# Reshaping a nanobody against the FKBP-type domain of trigger factor

The target is the FKBP-type prolyl isomerase domain of trigger factor from Bradyrhizobium diazoefficiens. Trigger factor is a ribosome-associated chaperone that helps new proteins fold.

Target sequence: GDRVTINFKGTINGEVFEGGTGEGIQVVIGSNTFIPGFEEQLTGIGAGETRTLKVSFPKNYMNDKLAGQPAEFETTATSIEAPQDI

The binder is a nanobody, numbered sequentially along its chain rather than by an antibody scheme.

Starting sequence: QVQLQESGGGLVQAGGSLRLSCAASGTDEPLFEMGWYRQAPGKERELVAGILGEHITHYADSVKSRFTISRDNAKNTVYLQMNSLKPEDTAVYYCAAVEDEYSPDYYWGQGTQVTVSS

Predicted starting complex, target first:
Amino acid sequence: GDRVTINFKGTINGEVFEGGTGEGIQVVIGSNTFIPGFEEQLTGIGAGETRTLKVSFPKNYMNDKLAGQPAEFETTATSIEAPQDI
Amino acid sequence: QVQLQESGGGLVQAGGSLRLSCAASGTDEPLFEMGWYRQAPGKERELVAGILGEHITHYADSVKSRFTISRDNAKNTVYLQMNSLKPEDTAVYYCAAVEDEYSPDYYWGQGTQVTVSS
Repeated sequence: GDRVTINFKGTINGEVFEGGTGEGIQVVIGSNTFIPGFEEQLTGIGAGETRTLKVSFPKNYMNDKLAGQPAEFETTATSIEAPQDI
Repeated sequence: QVQLQESGGGLVQAGGSLRLSCAASGTDEPLFEMGWYRQAPGKERELVAGILGEHITHYADSVKSRFTISRDNAKNTVYLQMNSLKPEDTAVYYCAAVEDEYSPDYYWGQGTQVTVSS
């Protein structure tokens, strides 16, 4: 998958939650370094494009106040790099 | 079988700092979620900080801005940087991990004692 640099802001029921924001974060699509379902929704994103990603916290999330809760991430791709050949 | 080993605990004066480490062995893959819990005498064990994947973190209100969780996937290790320590931070600190999104079970370390003196 492509390597995408993103800024993101997570909300639950429209409210920003602690630990759900980031800037300048590099994500390789398919690496599974984010909340499940997050990276798949970046497929085809263009530089400068903002998407609202819809995911759910896993049921086994350690913060049981958020476990299983749906969340939205307003995510902006600032750069996109294609995969390197092997 | 995943095994967790904590280190970095000890005795420190109030206002001091400690860095806890937890090394995971028994797997070549990064663990889905890792975190730190603590248990003070006579109290229930409580979540202190957690990290899901590499970027999604959570902190207990009592430690926000003073503690920082981080991980190094190349070493399969999670850290807890503890600054501005207070006597109420005295507890046994336990590393915890969840192997994948679907696992109901936690792996636990044996715990490391942190004692903050006034």

The target's site is rich in aromatic residues. Strands supply F8, I25, F57 and F73, while loops supply F17, G19, G20, the stretch from T33 to P36, and P58, N60, Y61, M62, N63 and L66.

All structures and outcomes here are computed, not measured in an assay. Each mutant is built on and compared with the reference, the best design up to that point.

## 1. F32L

Binder F32, in CDR1, rests against target P36 and P58. The takeaway for F32L is that predicted binding improves.

Leucine keeps both proline contacts. Elsewhere, binder L52 reaches target F57 and binder Y106 hydrogen-bonds to the target's N60 backbone, while binder K64 stops packing on target E18. The smaller hydrophobe may let neighbouring loops settle closer. This mutant becomes the reference.

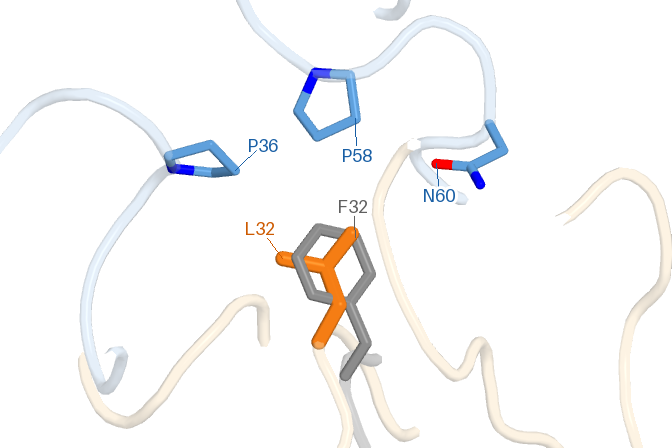
F32L beside target P36, P58 and N60, with the old side chain gray, the new one orange and target residues blue. Here and below, any dashes link polar atoms that lie close in one sampled model; the text counts only contacts that most of the models share.

## 2. T57V and H58D

In CDR2, binder T57 only grazes target E18 and G19, while H58 hydrogen-bonds to target E18 and N63 and packs on the latter. This mutant is predicted to bind more tightly than the reference.

V57 lies against target G19, and their backbones hydrogen-bond. D58 gives up target E18, keeps N63 and adds packing on F17. Valine favors an extended backbone and aspartate readily accepts hydrogen bonds, so either could be helping. Both are carried forward.

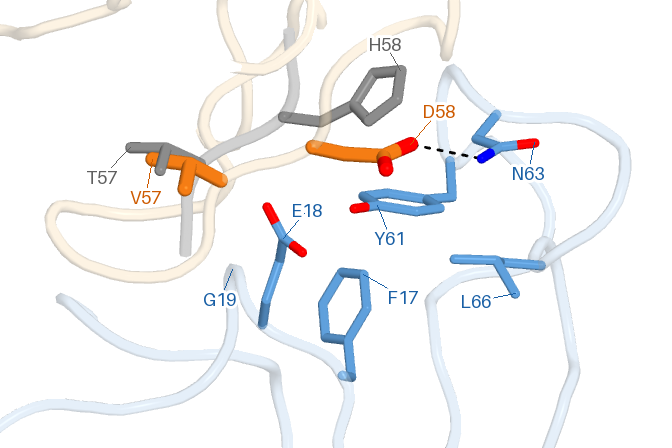
T57V and H58D with target F17, E18, G19, Y61, N63 and L66.

## 3. E33Y, D100Q and S103N

Binder E33 packs on target Y61 and M62 and hydrogen-bonds to the M62 backbone. In CDR3, D100 and S103 make backbone hydrogen bonds with target N60. With these changes, the modelled hold on the target loosens sharply.

Y33 spreads across target P58, N60, Y61 and M62 and hydrogen-bonds to N60, but Q100 and N103 make no lasting contact. Losing CDR3's grip may outweigh the tyrosine's gains, though the changes cannot be separated. The reference stays.

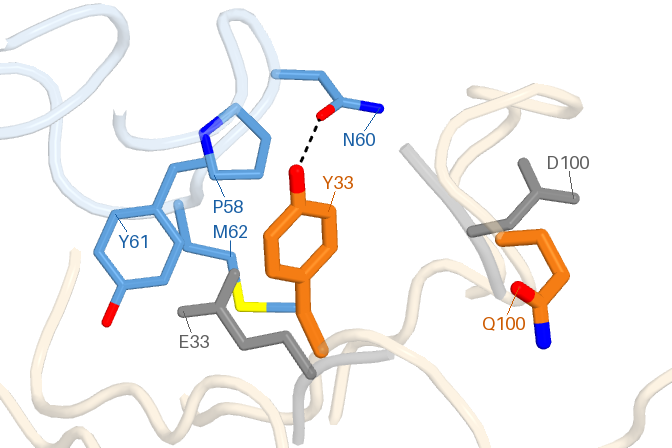
E33Y and D100Q with target P58, N60, Y61 and M62.

## 4. M34W, G35F and G53H

Binder M34 and G35 brush target M62, and G53 brushes target T33. Here predicted binding deteriorates greatly.

No reliable pose emerges, so there are no new contacts to read. The side chain at binder position 34 normally points into the nanobody core, where tryptophan could be disruptive, but either glycine replacement might also contribute. None is kept.

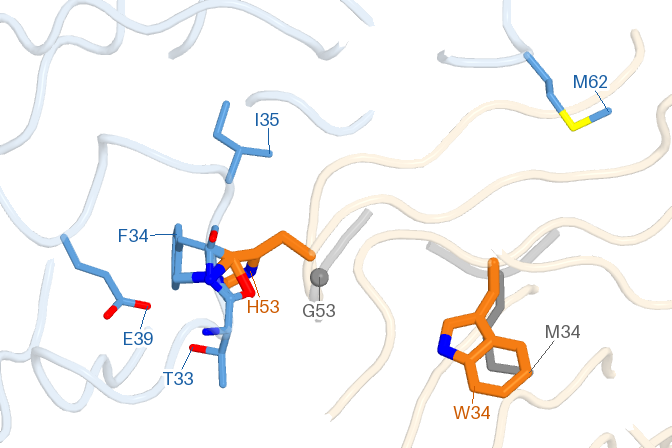
M34W and G53H with target T33, F34, I35, E39 and M62.

## 5. G35Y and S103E

Binder G35 sits at the edge of contact with target M62, and S103 makes a backbone hydrogen bond with target N60. This mutant is expected to bind far less tightly than the reference.

Its placement on the target is uncertain. Glutamate might disturb the CDR3 turn beside target N60, but the tyrosine's part is unknown. The pair is dropped.

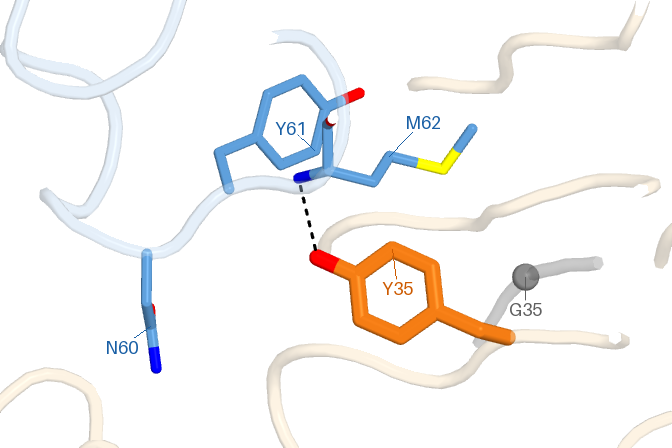
G35Y with target N60, Y61 and M62.

## 6. G35Y and V98I

The same tyrosine now accompanies a change at binder V98, which, like G35, skims target M62 and also lies near N60. With this pair, the predicted hold becomes much looser.

Again there is no dependable pose. Both changes add bulk near target M62, so crowding is plausible, although neither is tested alone. The reference stands.

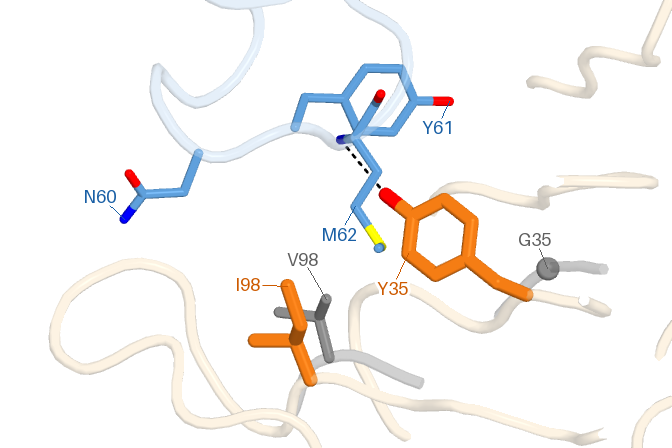
G35Y and V98I with target N60, Y61 and M62.

## 7. I56V and D58G

Binder I56 packs on target F17 and F73, and D58 packs on target F17 and N63, hydrogen-bonding to the latter. The result is a steep fall in predicted binding.

V56 has no consistent contact, and G58 hardly reaches target N63. Binder V57 abandons its backbone bond to target G19 and moves to Y61 and N63. Shortening both side chains probably removes the anchors that keep CDR2 in register. Neither is retained.

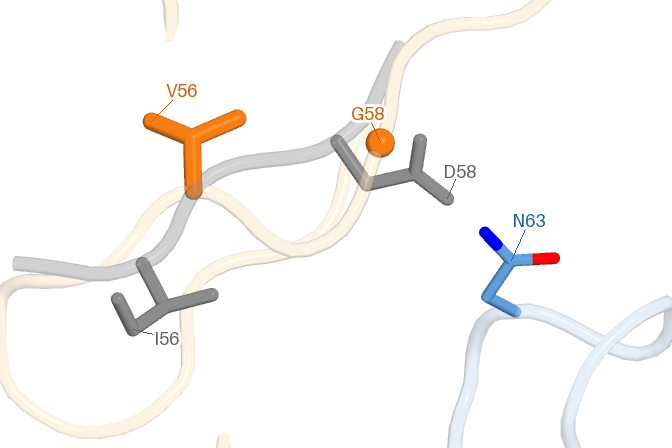
I56V and D58G near target N63, with the old binder laid onto the new pose.

## 8. E33M, L52P and I56R

Binder E33 contacts target Y61 and M62, L52 packs on target I35, P58 and Y61, and I56 meets target F17 and F73. This mutant is predicted to bind much more weakly than the reference.

It has no convincing pose. Proline could distort CDR2, arginine would bring charge among phenylalanines, and methionine lacks the glutamate's polar end. Any of these might matter, and all are discarded.

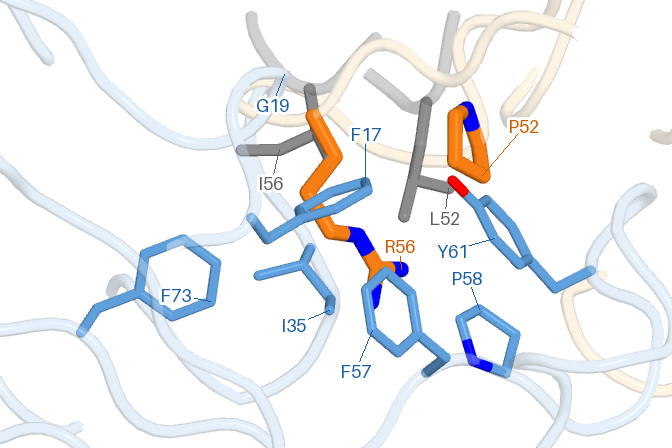
L52P and I56R laid onto the earlier pose, with target F17, G19, I35, F57, P58, Y61 and F73.

## 9. D58G and D100N

Binder D58 engages target F17 and N63, while D100 makes a backbone hydrogen bond with target N60. With these changes, the computed hold slackens greatly.

The complex cannot be placed with confidence. Both mutants containing D58G fare poorly, suggesting that this side chain matters, but each carries a second change. The reference is unchanged.

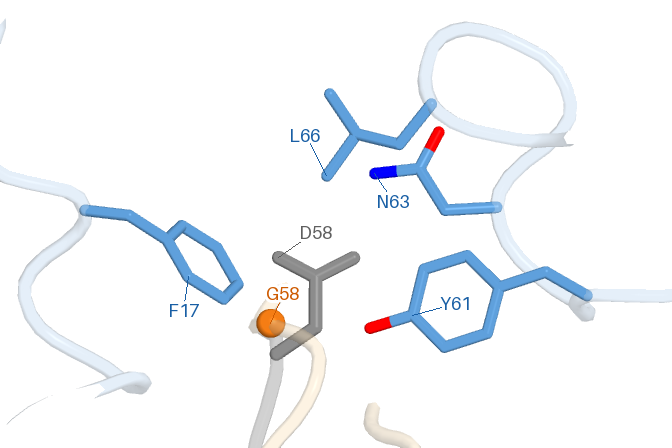
D58G laid onto the earlier pose, with target F17, Y61, N63 and L66.

## 10. G35R, G53A and H55R

Binder G35 and G53 lightly touch target M62 and T33, respectively, and H55 packs on target I25 and F34. For this trio, predicted binding deteriorates markedly.

No trustworthy pose results. The arginines would put charge beside hydrophobic surfaces, and the CDR2 turn may need glycine's flexibility, but the cause is unresolved. None goes forward.

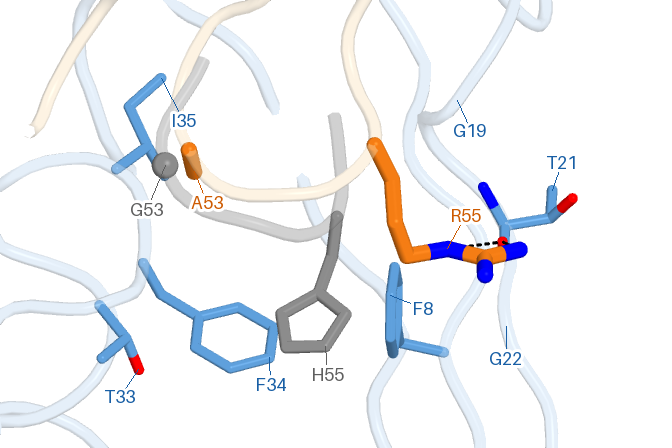
G53A and H55R with target F8, G19, T21, G22, T33, F34 and I35.

## 11. L52F

Binder L52 nestles among target I35, P58 and Y61. The phenylalanine mutant is expected to bind far less tightly than the reference.

F52 keeps those partners and adds target P36. However, binder L32 loses P36, binder I56 loses target F73, and the backbone bond between binder V57 and target G19 disappears. The larger ring seems to wedge its neighbours out of place, so extra local contact is a poor trade. Leucine stays.

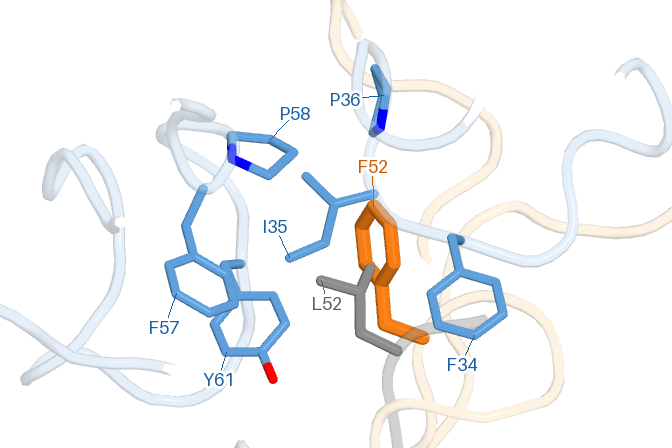
L52F with target F34, I35, P36, F57, P58 and Y61.

## 12. G35Y, P104E and Y106R

Binder G35 only skirts target M62, and P104 has no regular partner. Y106 packs on target M62 and hydrogen-bonds to the N60 backbone. With these changes, the predicted hold tightens.

Y35 packs on target Y61 and M62 and hydrogen-bonds to the M62 backbone, as binder E33 lets go of that residue. R106 keeps the M62 packing without the N60 bond, and E104 remains out of contact. Binder I56 gains target F57, while D58 gains L66 and a hydrogen bond to Y61.

Since G35Y also appears in mutants 5 and 6, its effect seems to depend on context. Replacing Y106 or P104 may let CDR3 accommodate the ring, though no change is isolated. All three enter the reference.

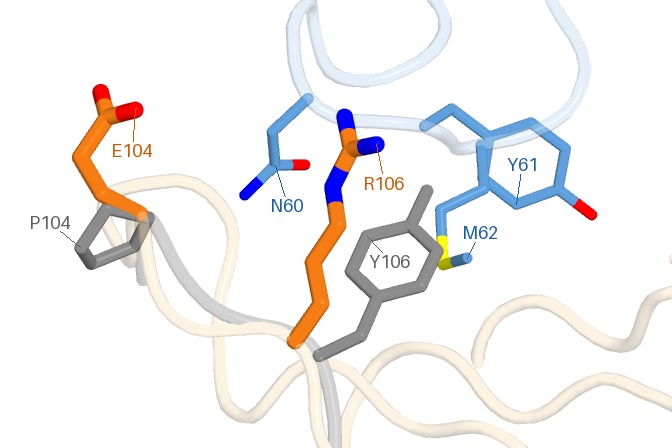
P104E and Y106R with target N60, Y61 and M62.

## 13. D58E

Binder D58 now hydrogen-bonds to target Y61 and N63 and packs on Y61 and L66. With glutamate, predicted binding holds about steady.

E58 preserves both hydrogen bonds and trades packing on target L66 for N63, while binder E101 loses target P58. The carboxylate apparently serves at either length. The reference keeps aspartate.

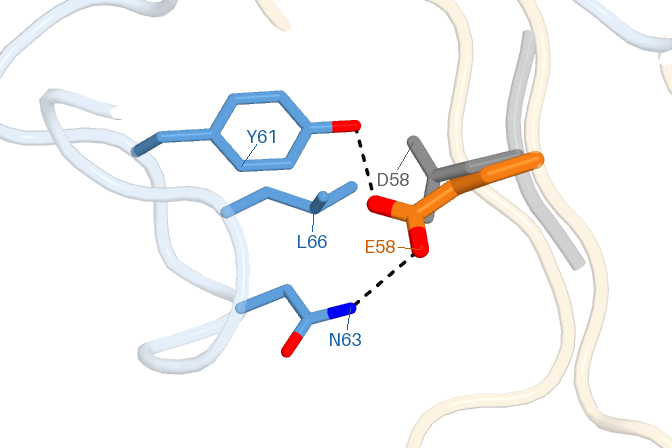
D58E with target Y61, N63 and L66.

## 14. E54H

Binder E54 lies against target T33, joined by a hydrogen bond between their backbones. This mutant is predicted to bind about as tightly as the reference.

H54 makes the same contacts. An interaction carried by the main chain would explain why a quite different side chain matters so little. Glutamate is retained.

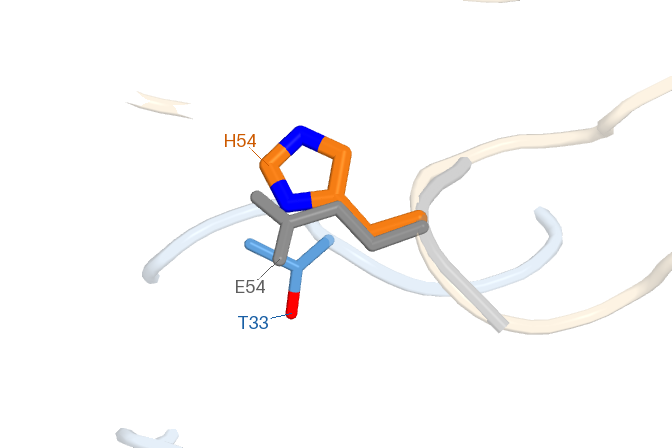
E54H beside target T33.

## 15. V57H

Binder V57 packs on target G19 and pairs with its backbone. With histidine, the modelled hold loosens considerably.

H57 keeps both interactions, so local contacts do not explain the drop. The losses are in CDR3, where D100 and E101 give up their backbone bonds to target N60 and E101 leaves target P58. Perhaps the larger ring tilts the binder. Valine remains.

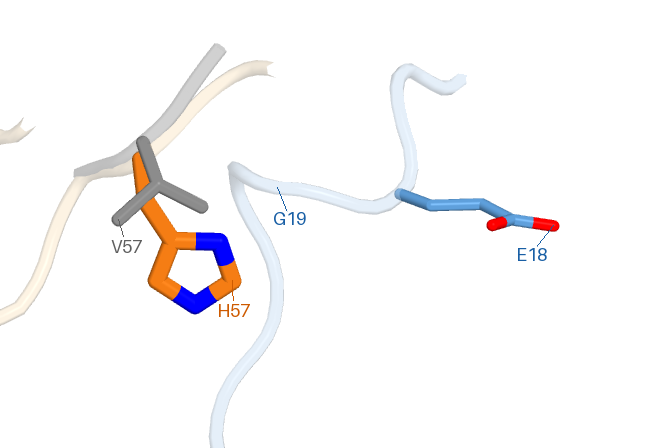
V57H with target E18 and G19.

## 16. L52F and I56Y

Binder L52 packs on target I35, F57, P58 and Y61, and I56 sits among target F8, F17, F57 and F73. Here predicted binding falls steeply.

No pose is credible. L52F is already costly alone in mutant 11, and tyrosine may further overfill the aromatic pocket. Neither is adopted.

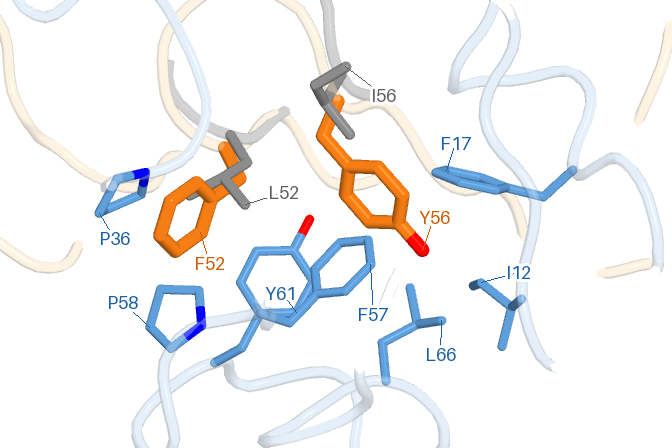
L52F and I56Y laid onto the earlier pose, with target I12, F17, P36, F57, P58, Y61 and L66.

## What this target wants from a binder

The best design is mutant 12, which carries F32L, G35Y, T57V, H58D, P104E and Y106R. It is predicted to bind far better than the start, with moderate confidence in the modelled interface.

Final sequence: QVQLQESGGGLVQAGGSLRLSCAASGTDEPLLEMYWYRQAPGKERELVAGILGEHIVDYADSVKSRFTISRDNAKNTVYLQMNSLKPEDTAVYYCAAVEDEYSEDRYWGQGTQVTVSS

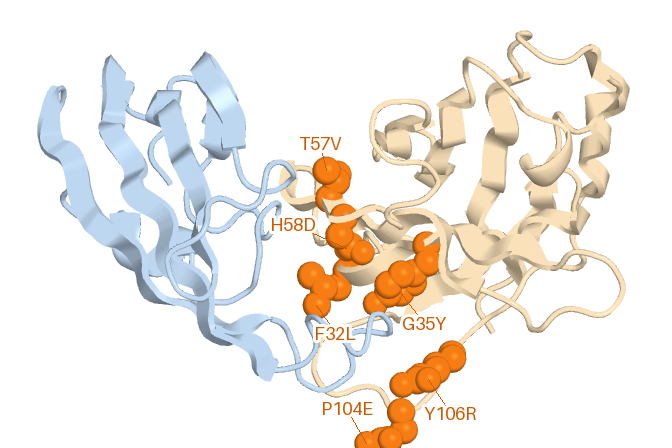
The final complex, with the target pale blue, the binder pale orange and side chains that differ from the start as orange spheres.

The predictions favor medium-sized aliphatic side chains against the target's rings. Binder L32 covers target P36, L52 fits among target I35, F57, P58 and Y61, and I56 occupies the phenylalanine pocket. Beside them, binder H55 covers target I25 and F34.

Backbone pairing holds CDR2 at target T33 and G19. Binder position 54 accepts glutamate or histidine, whereas 57 does much better with compact valine than with histidine. Position 58 suits either acid, hydrogen-bonding to target Y61 and N63.

Target M62 is surrounded by binder Y35, Y37, V98, R106 and W108, with tyrosine at 35 favored only in the company of E104 and R106. Binder D100, E101 and S103 secure target N60 through backbone hydrogen bonds.

The clearest changes to avoid are phenylalanine at binder position 52 and histidine at 57. On evidence from combined changes only, the predictions also discourage replacing I56 or G53, removing the side chain at 58, and disturbing the CDR3 residues that hold target N60.